The target was a glycosyl hydrolase family 32 N-terminal domain-containing protein from Candidatus Gallibacteroides avistercoris, and the sequence used may represent a single domain. Its binding site combined a largely hydrophobic strand surface with neighboring loops, one of them rich in polar and acidic residues.

Target sequence: MFKHGDWYYMFYIGFENVDLARIGVARSRDGITNWERFPANPIISPDKDQWDASACYKPFVIYDTKEKKWRLWYNGRNGSFEQIGLAIYNGEDLGFPK

The starting binder was a 121-residue nanobody (VHH): EVQLVESGGGLVQAGGSLRLSCAASGRTSSIYKMGWFRQAPGKERTFVARISLYFVNIYYADSVKGRFTISRDNAKNTVYLQMNSLKPEDTAIYYCAAKLRTDTTPEYRYWGQGTQVTVSS

Here is the predicted structure of the unmutated complex.
Amino acid sequence: MFKHGDWYYMFYIGFENVDLARIGVARSRDGITNWERFPANPIISPDKDQWDASACYKPFVIYDTKEKKWRLWYNGRNGSFEQIGLAIYNGEDLGFPK
Amino acid sequence: EVQLVESGGGLVQAGGSLRLSCAASGRTSSIYKMGWFRQAPGKERTFVARISLYFVNIYYADSVKGRFTISRDNAKNTVYLQMNSLKPEDTAIYYCAAKLRTDTTPEYRYWGQGTQVTVSS
């Protein structure tokens, strides 16, 4: 869970089916109740024949105040092999509805 | 429905450059990722590069790192593949593919017709 501005953000693992982990995001004003899920979740999902084809999981996020962008590290798995990926959102609001 | 149209293929000498374009049309607001794949004669189609559109994530196959650059122009719903330092081994049909936010599997759902790239030695 990560606090930024007036919001607490949770980057979490969801499953579309039993075996396919994906990453989503939600936010809350108090970090406890009334979580608002991002309408266009999942934000990170596996790709066939890629390094992350089996699952995307273990999200870790920083907001970089100097560069004004979100950096999201995550594990990708393809079969038995795991690697770390990096995804970047340029902007502060993550595209949630106002 | 989403339609993808590749362009920019052709014949080039080794060491040369080409820039491929993939124009998307239809329900483009749902596109989550776009990528380039290639298929050499008698071989399976293989991954080249991809770009995601919300959290930007760019990934290249090892064989093209440092030589190819994927980019996009959101105003035109177009993704580009700049191919530099081309080698004969890069000869293939290059396909553009797209995955929608609503897709539930890792497979790319939409594919273009392909554009031929031929690199002569």

All structures, and the effect of each change on binding, were computed rather than measured. Residues are numbered sequentially along each chain, not by an antibody scheme.

In the starting model, the binder's CDR2 lay against the strand surface and target Ile43. CDR1 and CDR3 met the loop around target Ser45 and Asp47, and CDR3 also reached target Glu16 and Arg22. Each mutant was built on and compared with the current lead, initially the starting design.

The first mutant combined Y54F and F55W in CDR2, and our model estimated that the pair did not appreciably change binding. Binder Tyr54 had rested against target Phe38, Ile43, Tyr89 and Leu94 and hydrogen-bonded to the Leu94 backbone, whereas Phe54, lacking the hydroxyl, touched only target Ala40. Trp55 kept the hydrophobic partners of Phe55, including target Phe11, Trp70 and Leu72. The larger ring may have offset a loss at position 54, but neither change was tested alone.

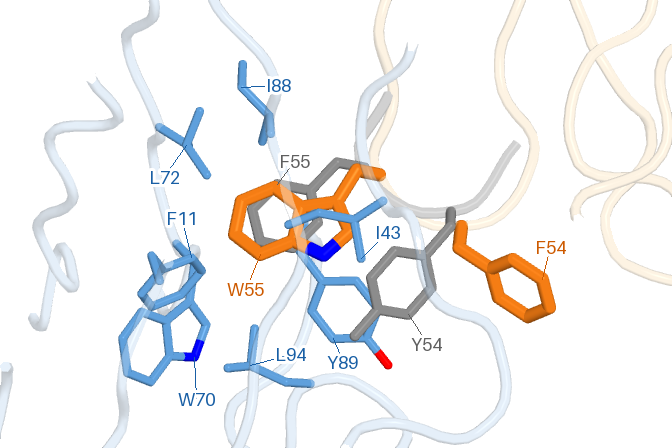
Y54F and F55W near target Phe11, Ile43, Trp70, Tyr89 and Leu94, with old side chains in gray, new ones in orange and target residues in blue. These views use one predicted model apiece and draw its polar contacts as dashes; the text follows the consensus of the predictions, so the two can differ.

P106F in CDR3 was a probable wash for predicted binding. Like proline, phenylalanine contacted target Leu20, Asp47 and Lys48 and formed a main-chain hydrogen bond with Lys48. It gained no partner for its extra bulk, however, and contact with target Pro46 was lost.

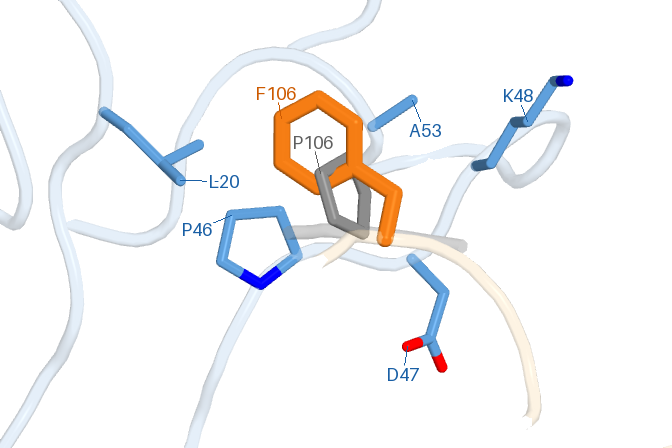
P106F beside target Leu20, Pro46, Asp47 and Lys48.

With Y108F introduced in CDR3, the predicted affinity of the binder for the target held steady. Removing the hydroxyl eliminated a hydrogen bond to target Asp47, which the ring now only grazed. That bond therefore appeared to contribute little.

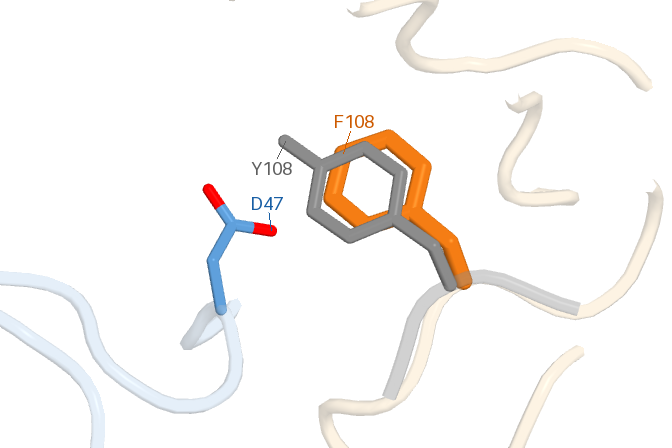
Y108F next to target Asp47.

For Y54S, the computed call was worse binding. The mutant could not be placed reliably on the target, so its contacts were unknown. Serine retains a hydroxyl but is probably too short to span target Phe38, Ile43 and Tyr89 and reach the Leu94 backbone as tyrosine had.

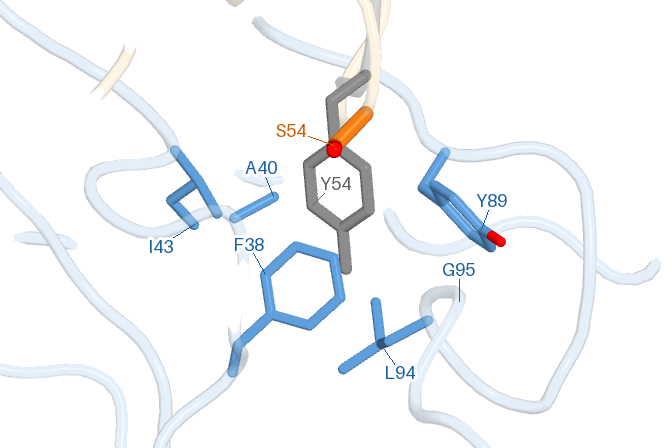
Y54S with target Phe38, Ile43, Tyr89 and Leu94.

Our model estimated that F55Y diminished binding. Binder Phe55 had sat among target Phe11, Ile43, Trp70, Leu72 and their neighbors, and no dependable bound arrangement emerged for the mutant. A plausible cause was the cost of burying a hydroxyl in such nonpolar surroundings.

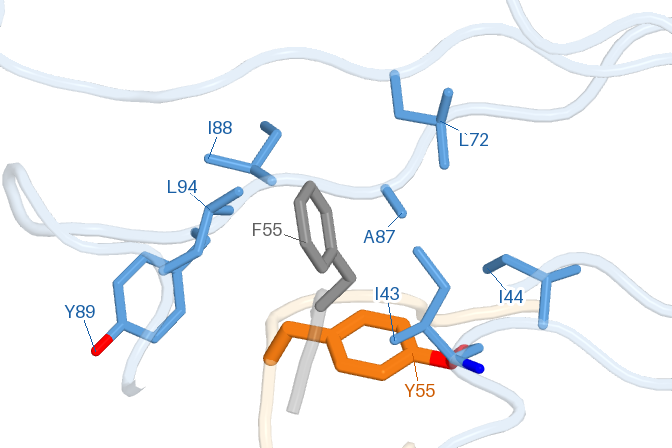
F55Y with target Ile43, Leu72, Ala87, Tyr89 and Leu94.

N57D in CDR2 was modelled as probably neutral. Aspartate kept the hydrogen bond to target Tyr74 and the contact with Ala87. Lacking the amide donor of asparagine, it lost the bond to the target Leu86 backbone, although new packing against Tyr74 may have compensated.

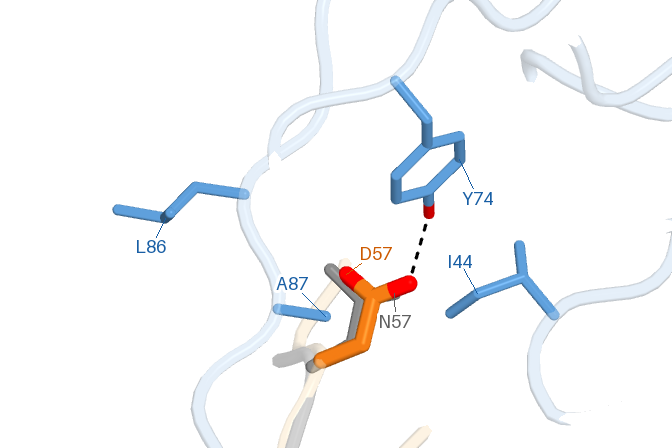
N57D near target Tyr74, Leu86 and Ala87.

With Y32D in CDR1 and E107G in CDR3 introduced together, computed affinity stayed about level. Binder Tyr32 had lain against target Ile43 and Ile44 and bonded to the Ser45 backbone, while Asp32 made only a hydrogen bond to Ser45. Gly107 gave up most of the contact between Glu107 and target Lys48. These losses carried no evident net cost, but the separate effects of the changes were unresolved.

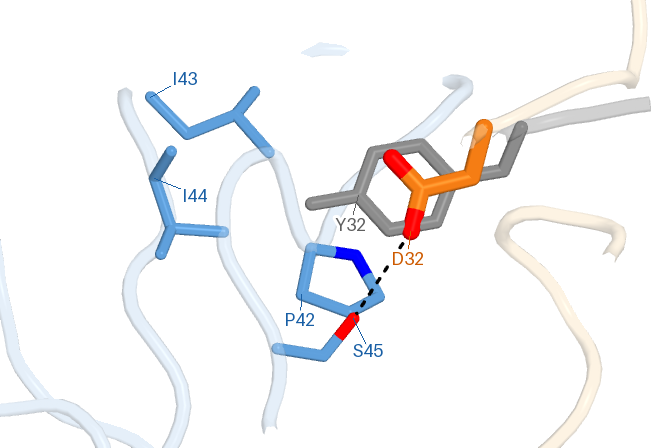
Y32D alongside target Pro42, Ile43, Ile44 and Ser45.

For Y54M in CDR2, the computed call was weaker binding. Modelling gave no trustworthy position for this mutant on the target, leaving its contacts undetermined. Although methionine is hydrophobic, it lacks both the flat ring that had covered target Phe38, Ile43 and Tyr89 and the hydroxyl that had bonded to the Leu94 backbone, so nonpolar character alone was probably insufficient here.

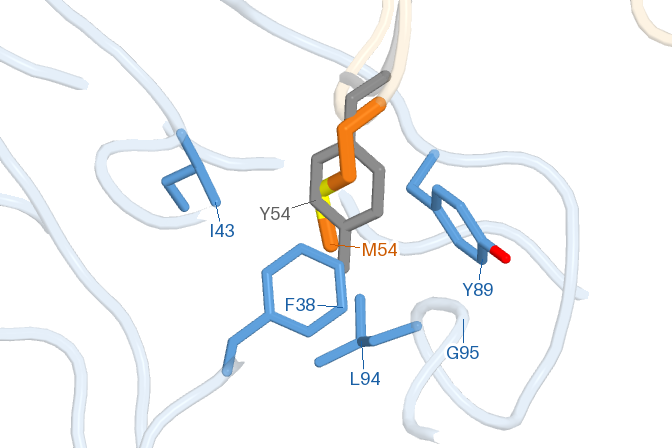
Y54M with target Phe38, Ile43, Tyr89 and Leu94.

The prediction for Y59W in CDR2 was no difference. Both tyrosine and tryptophan leaned on target Trp51, and the larger ring found no further partner, suggesting that either aromatic served this contact.

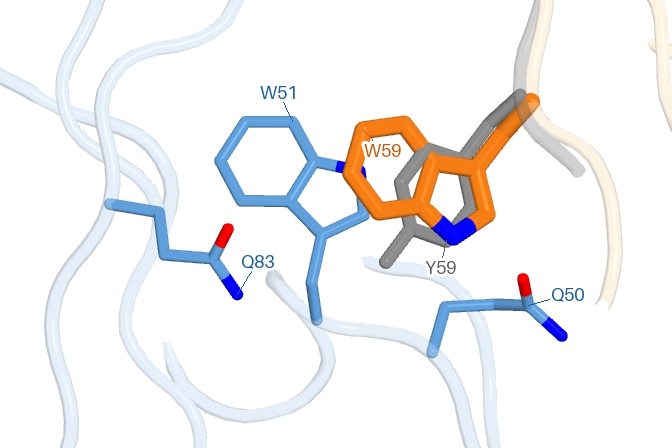
Y59W near target Gln50, Trp51 and Gln83.

Our model estimated that T104Y in CDR3 left binding essentially unchanged. Tyrosine preserved the contact with target Glu16 and extended to Asn17, but the main chain at position 104 no longer bonded to target Arg22. The gain and loss may have balanced, and the starting design remained the current lead.

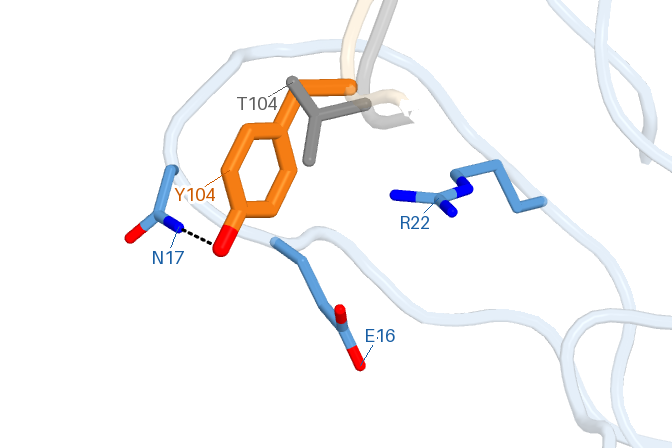
T104Y with target Glu16, Asn17 and Arg22.

Y32E was a probable improvement in predicted binding and became the current lead. Glutamate gave up the ring's packing against target Ile43 and Ile44 but kept the bond to the Ser45 backbone, adding a side-chain hydrogen bond and close contact with that serine. Elsewhere, binder Tyr59 reached target Gln50, and the binder Arg101 backbone bonded to target Arg22. Glutamate's extra length may have let it engage Ser45 more fully than aspartate, although Y32D had been tested only alongside E107G.

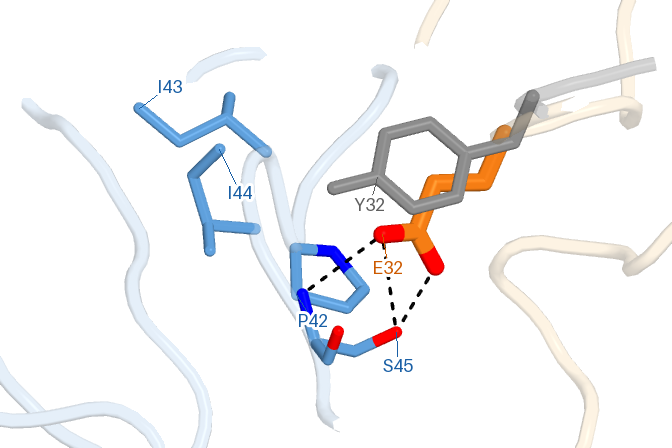
Y32E beside target Ile43, Ile44 and Ser45.

With F55Y introduced into the lead carrying Glu32, predicted affinity fell. Of the former partners of Phe55, tyrosine retained only target Ile43 and Tyr89, losing Phe11, Trp70 and Leu72 among others. This agreed with the earlier F55Y result and suggested that the hydroxyl kept the ring from seating in the hydrophobic pocket.

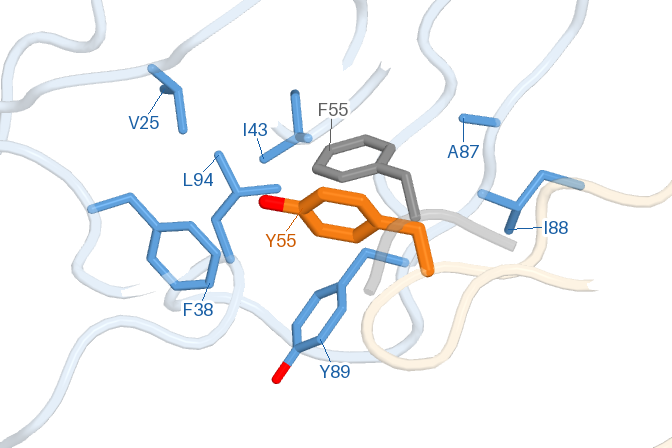
F55Y near target Phe38, Ile43, Ala87 and Tyr89.

For R101N with E107G, both in CDR3, the computed call was better binding, and both joined Y32E in the current lead. Asn101 preserved arginine's packing and hydrogen bond at target Ala40 but not its main-chain bond to Arg22, and Gly107 scarcely reached target Lys48. Binder Glu32 gained contact with target Ile43, while binder Lys99 lost its salt bridge to target Asp47. These contacts did not readily explain the gain, and neither change could be credited alone.

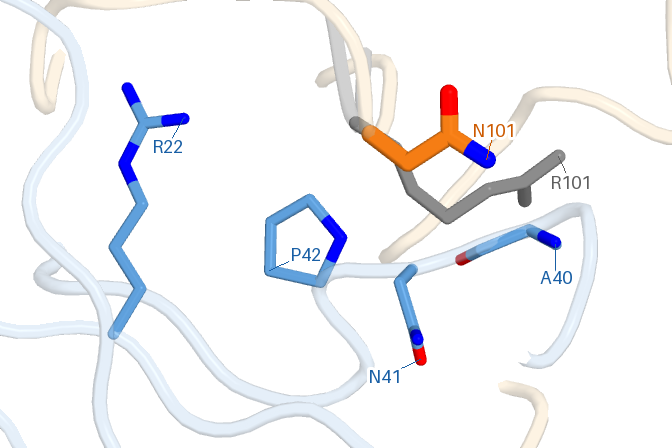
R101N with target Arg22, Ala40, Asn41 and Pro42.

Our model estimated that Y54R greatly diminished binding. Arginine touched only target Phe38, forfeiting the contacts with Ile43, Tyr89 and Leu94 and the backbone hydrogen bond. Binder Glu32 also lost its packing along target Ile43 to Ser45. A flexible, charged side chain was probably a poor substitute for a ring on this nonpolar patch.

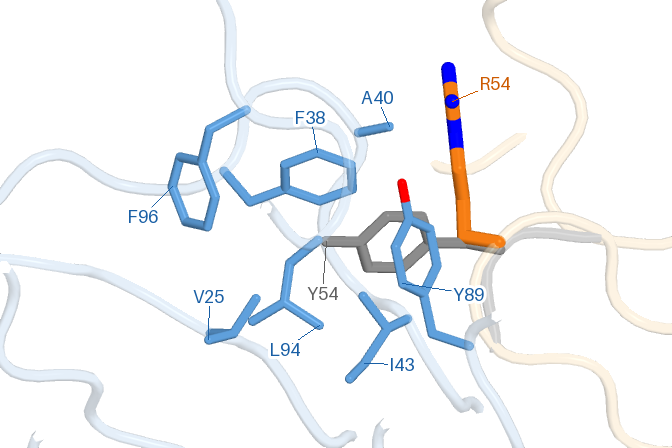
Y54R among target Phe38, Ile43, Tyr89 and Leu94.

Y108R was computed to be a probable improvement and was carried into the current lead. Binder Tyr108 had by then only brushed target Asp47 and Gln50, and arginine made no persistent contact. Binder Asn57 gained interactions with target Trp51 and Tyr74, and binder Arg50 with target Gln50, while binder Lys33 and Arg50 lost salt bridges to target Asp47. The benefit may have been indirect, arising from loop rearrangement or added positive charge near an acidic surface.

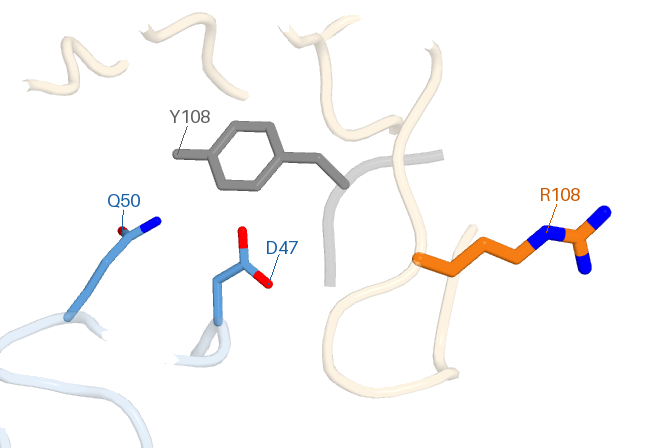
Y108R with target Asp47 and Gln50.

With Y54E introduced, predicted affinity fell sharply. Glutamate contacted target Phe38 and Ala40 but lost Ile43, Tyr89 and Leu94, and it could not replace tyrosine as a donor to the Leu94 backbone. Neighboring binder Phe55 also lost contact with target Ile88. Because serine, methionine, arginine and glutamate had all fared poorly, loss of the aromatic ring was the likely common cause, with a charge of either sign probably adding to the penalty.

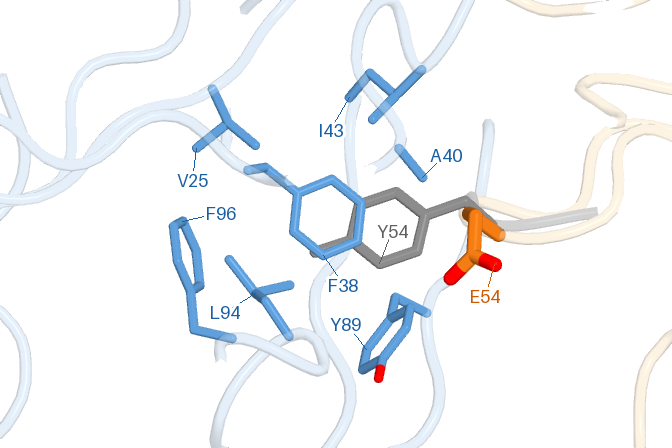
Y54E among target Phe38, Ala40, Ile43, Tyr89 and Leu94.

The best design overall carried Y32E, R101N, E107G and Y108R. It was predicted to bind far better than the starting nanobody, with moderate confidence in the modelled interface.

Final sequence: EVQLVESGGGLVQAGGSLRLSCAASGRTSSIEKMGWFRQAPGKERTFVARISLYFVNIYYADSVKGRFTISRDNAKNTVYLQMNSLKPEDTAIYYCAAKLNTDTTPGRRYWGQGTQVTVSS

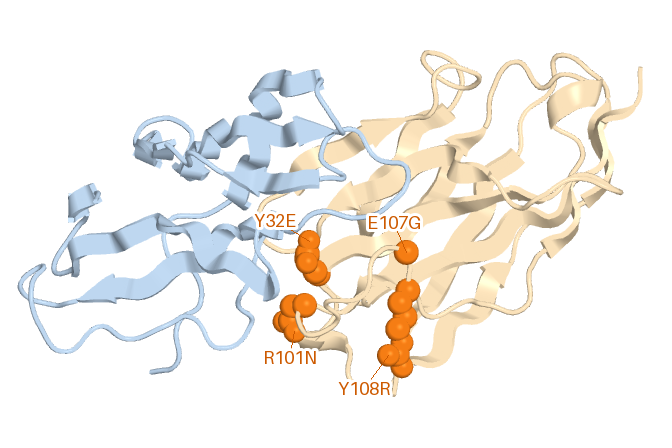
The whole final complex, with the target in pale blue, the binder in pale orange and the side chains that differ from the start as orange spheres.

The predictions favored a binder anchored by CDR2 aromatics, with Tyr54 covering target Phe38, Ile43 and Tyr89 while bonding to the Leu94 backbone, and a nonpolar ring at position 55 against target Phe11, Trp70 and Leu72. They disfavored small, flexible or charged replacements at position 54 and a hydroxyl at position 55, although Phe54 and Trp55 were tolerated together.

Around this core, the predictions favored glutamate at binder position 32 to hydrogen-bond with target Ser45. Position 57 accepted asparagine or aspartate against target Tyr74, and position 59 accepted tyrosine or tryptophan against target Trp51. In CDR3, they favored Asn101 together with Gly107, and arginine at position 108, whereas added aromatic bulk at positions 104 or 106 offered no expected benefit.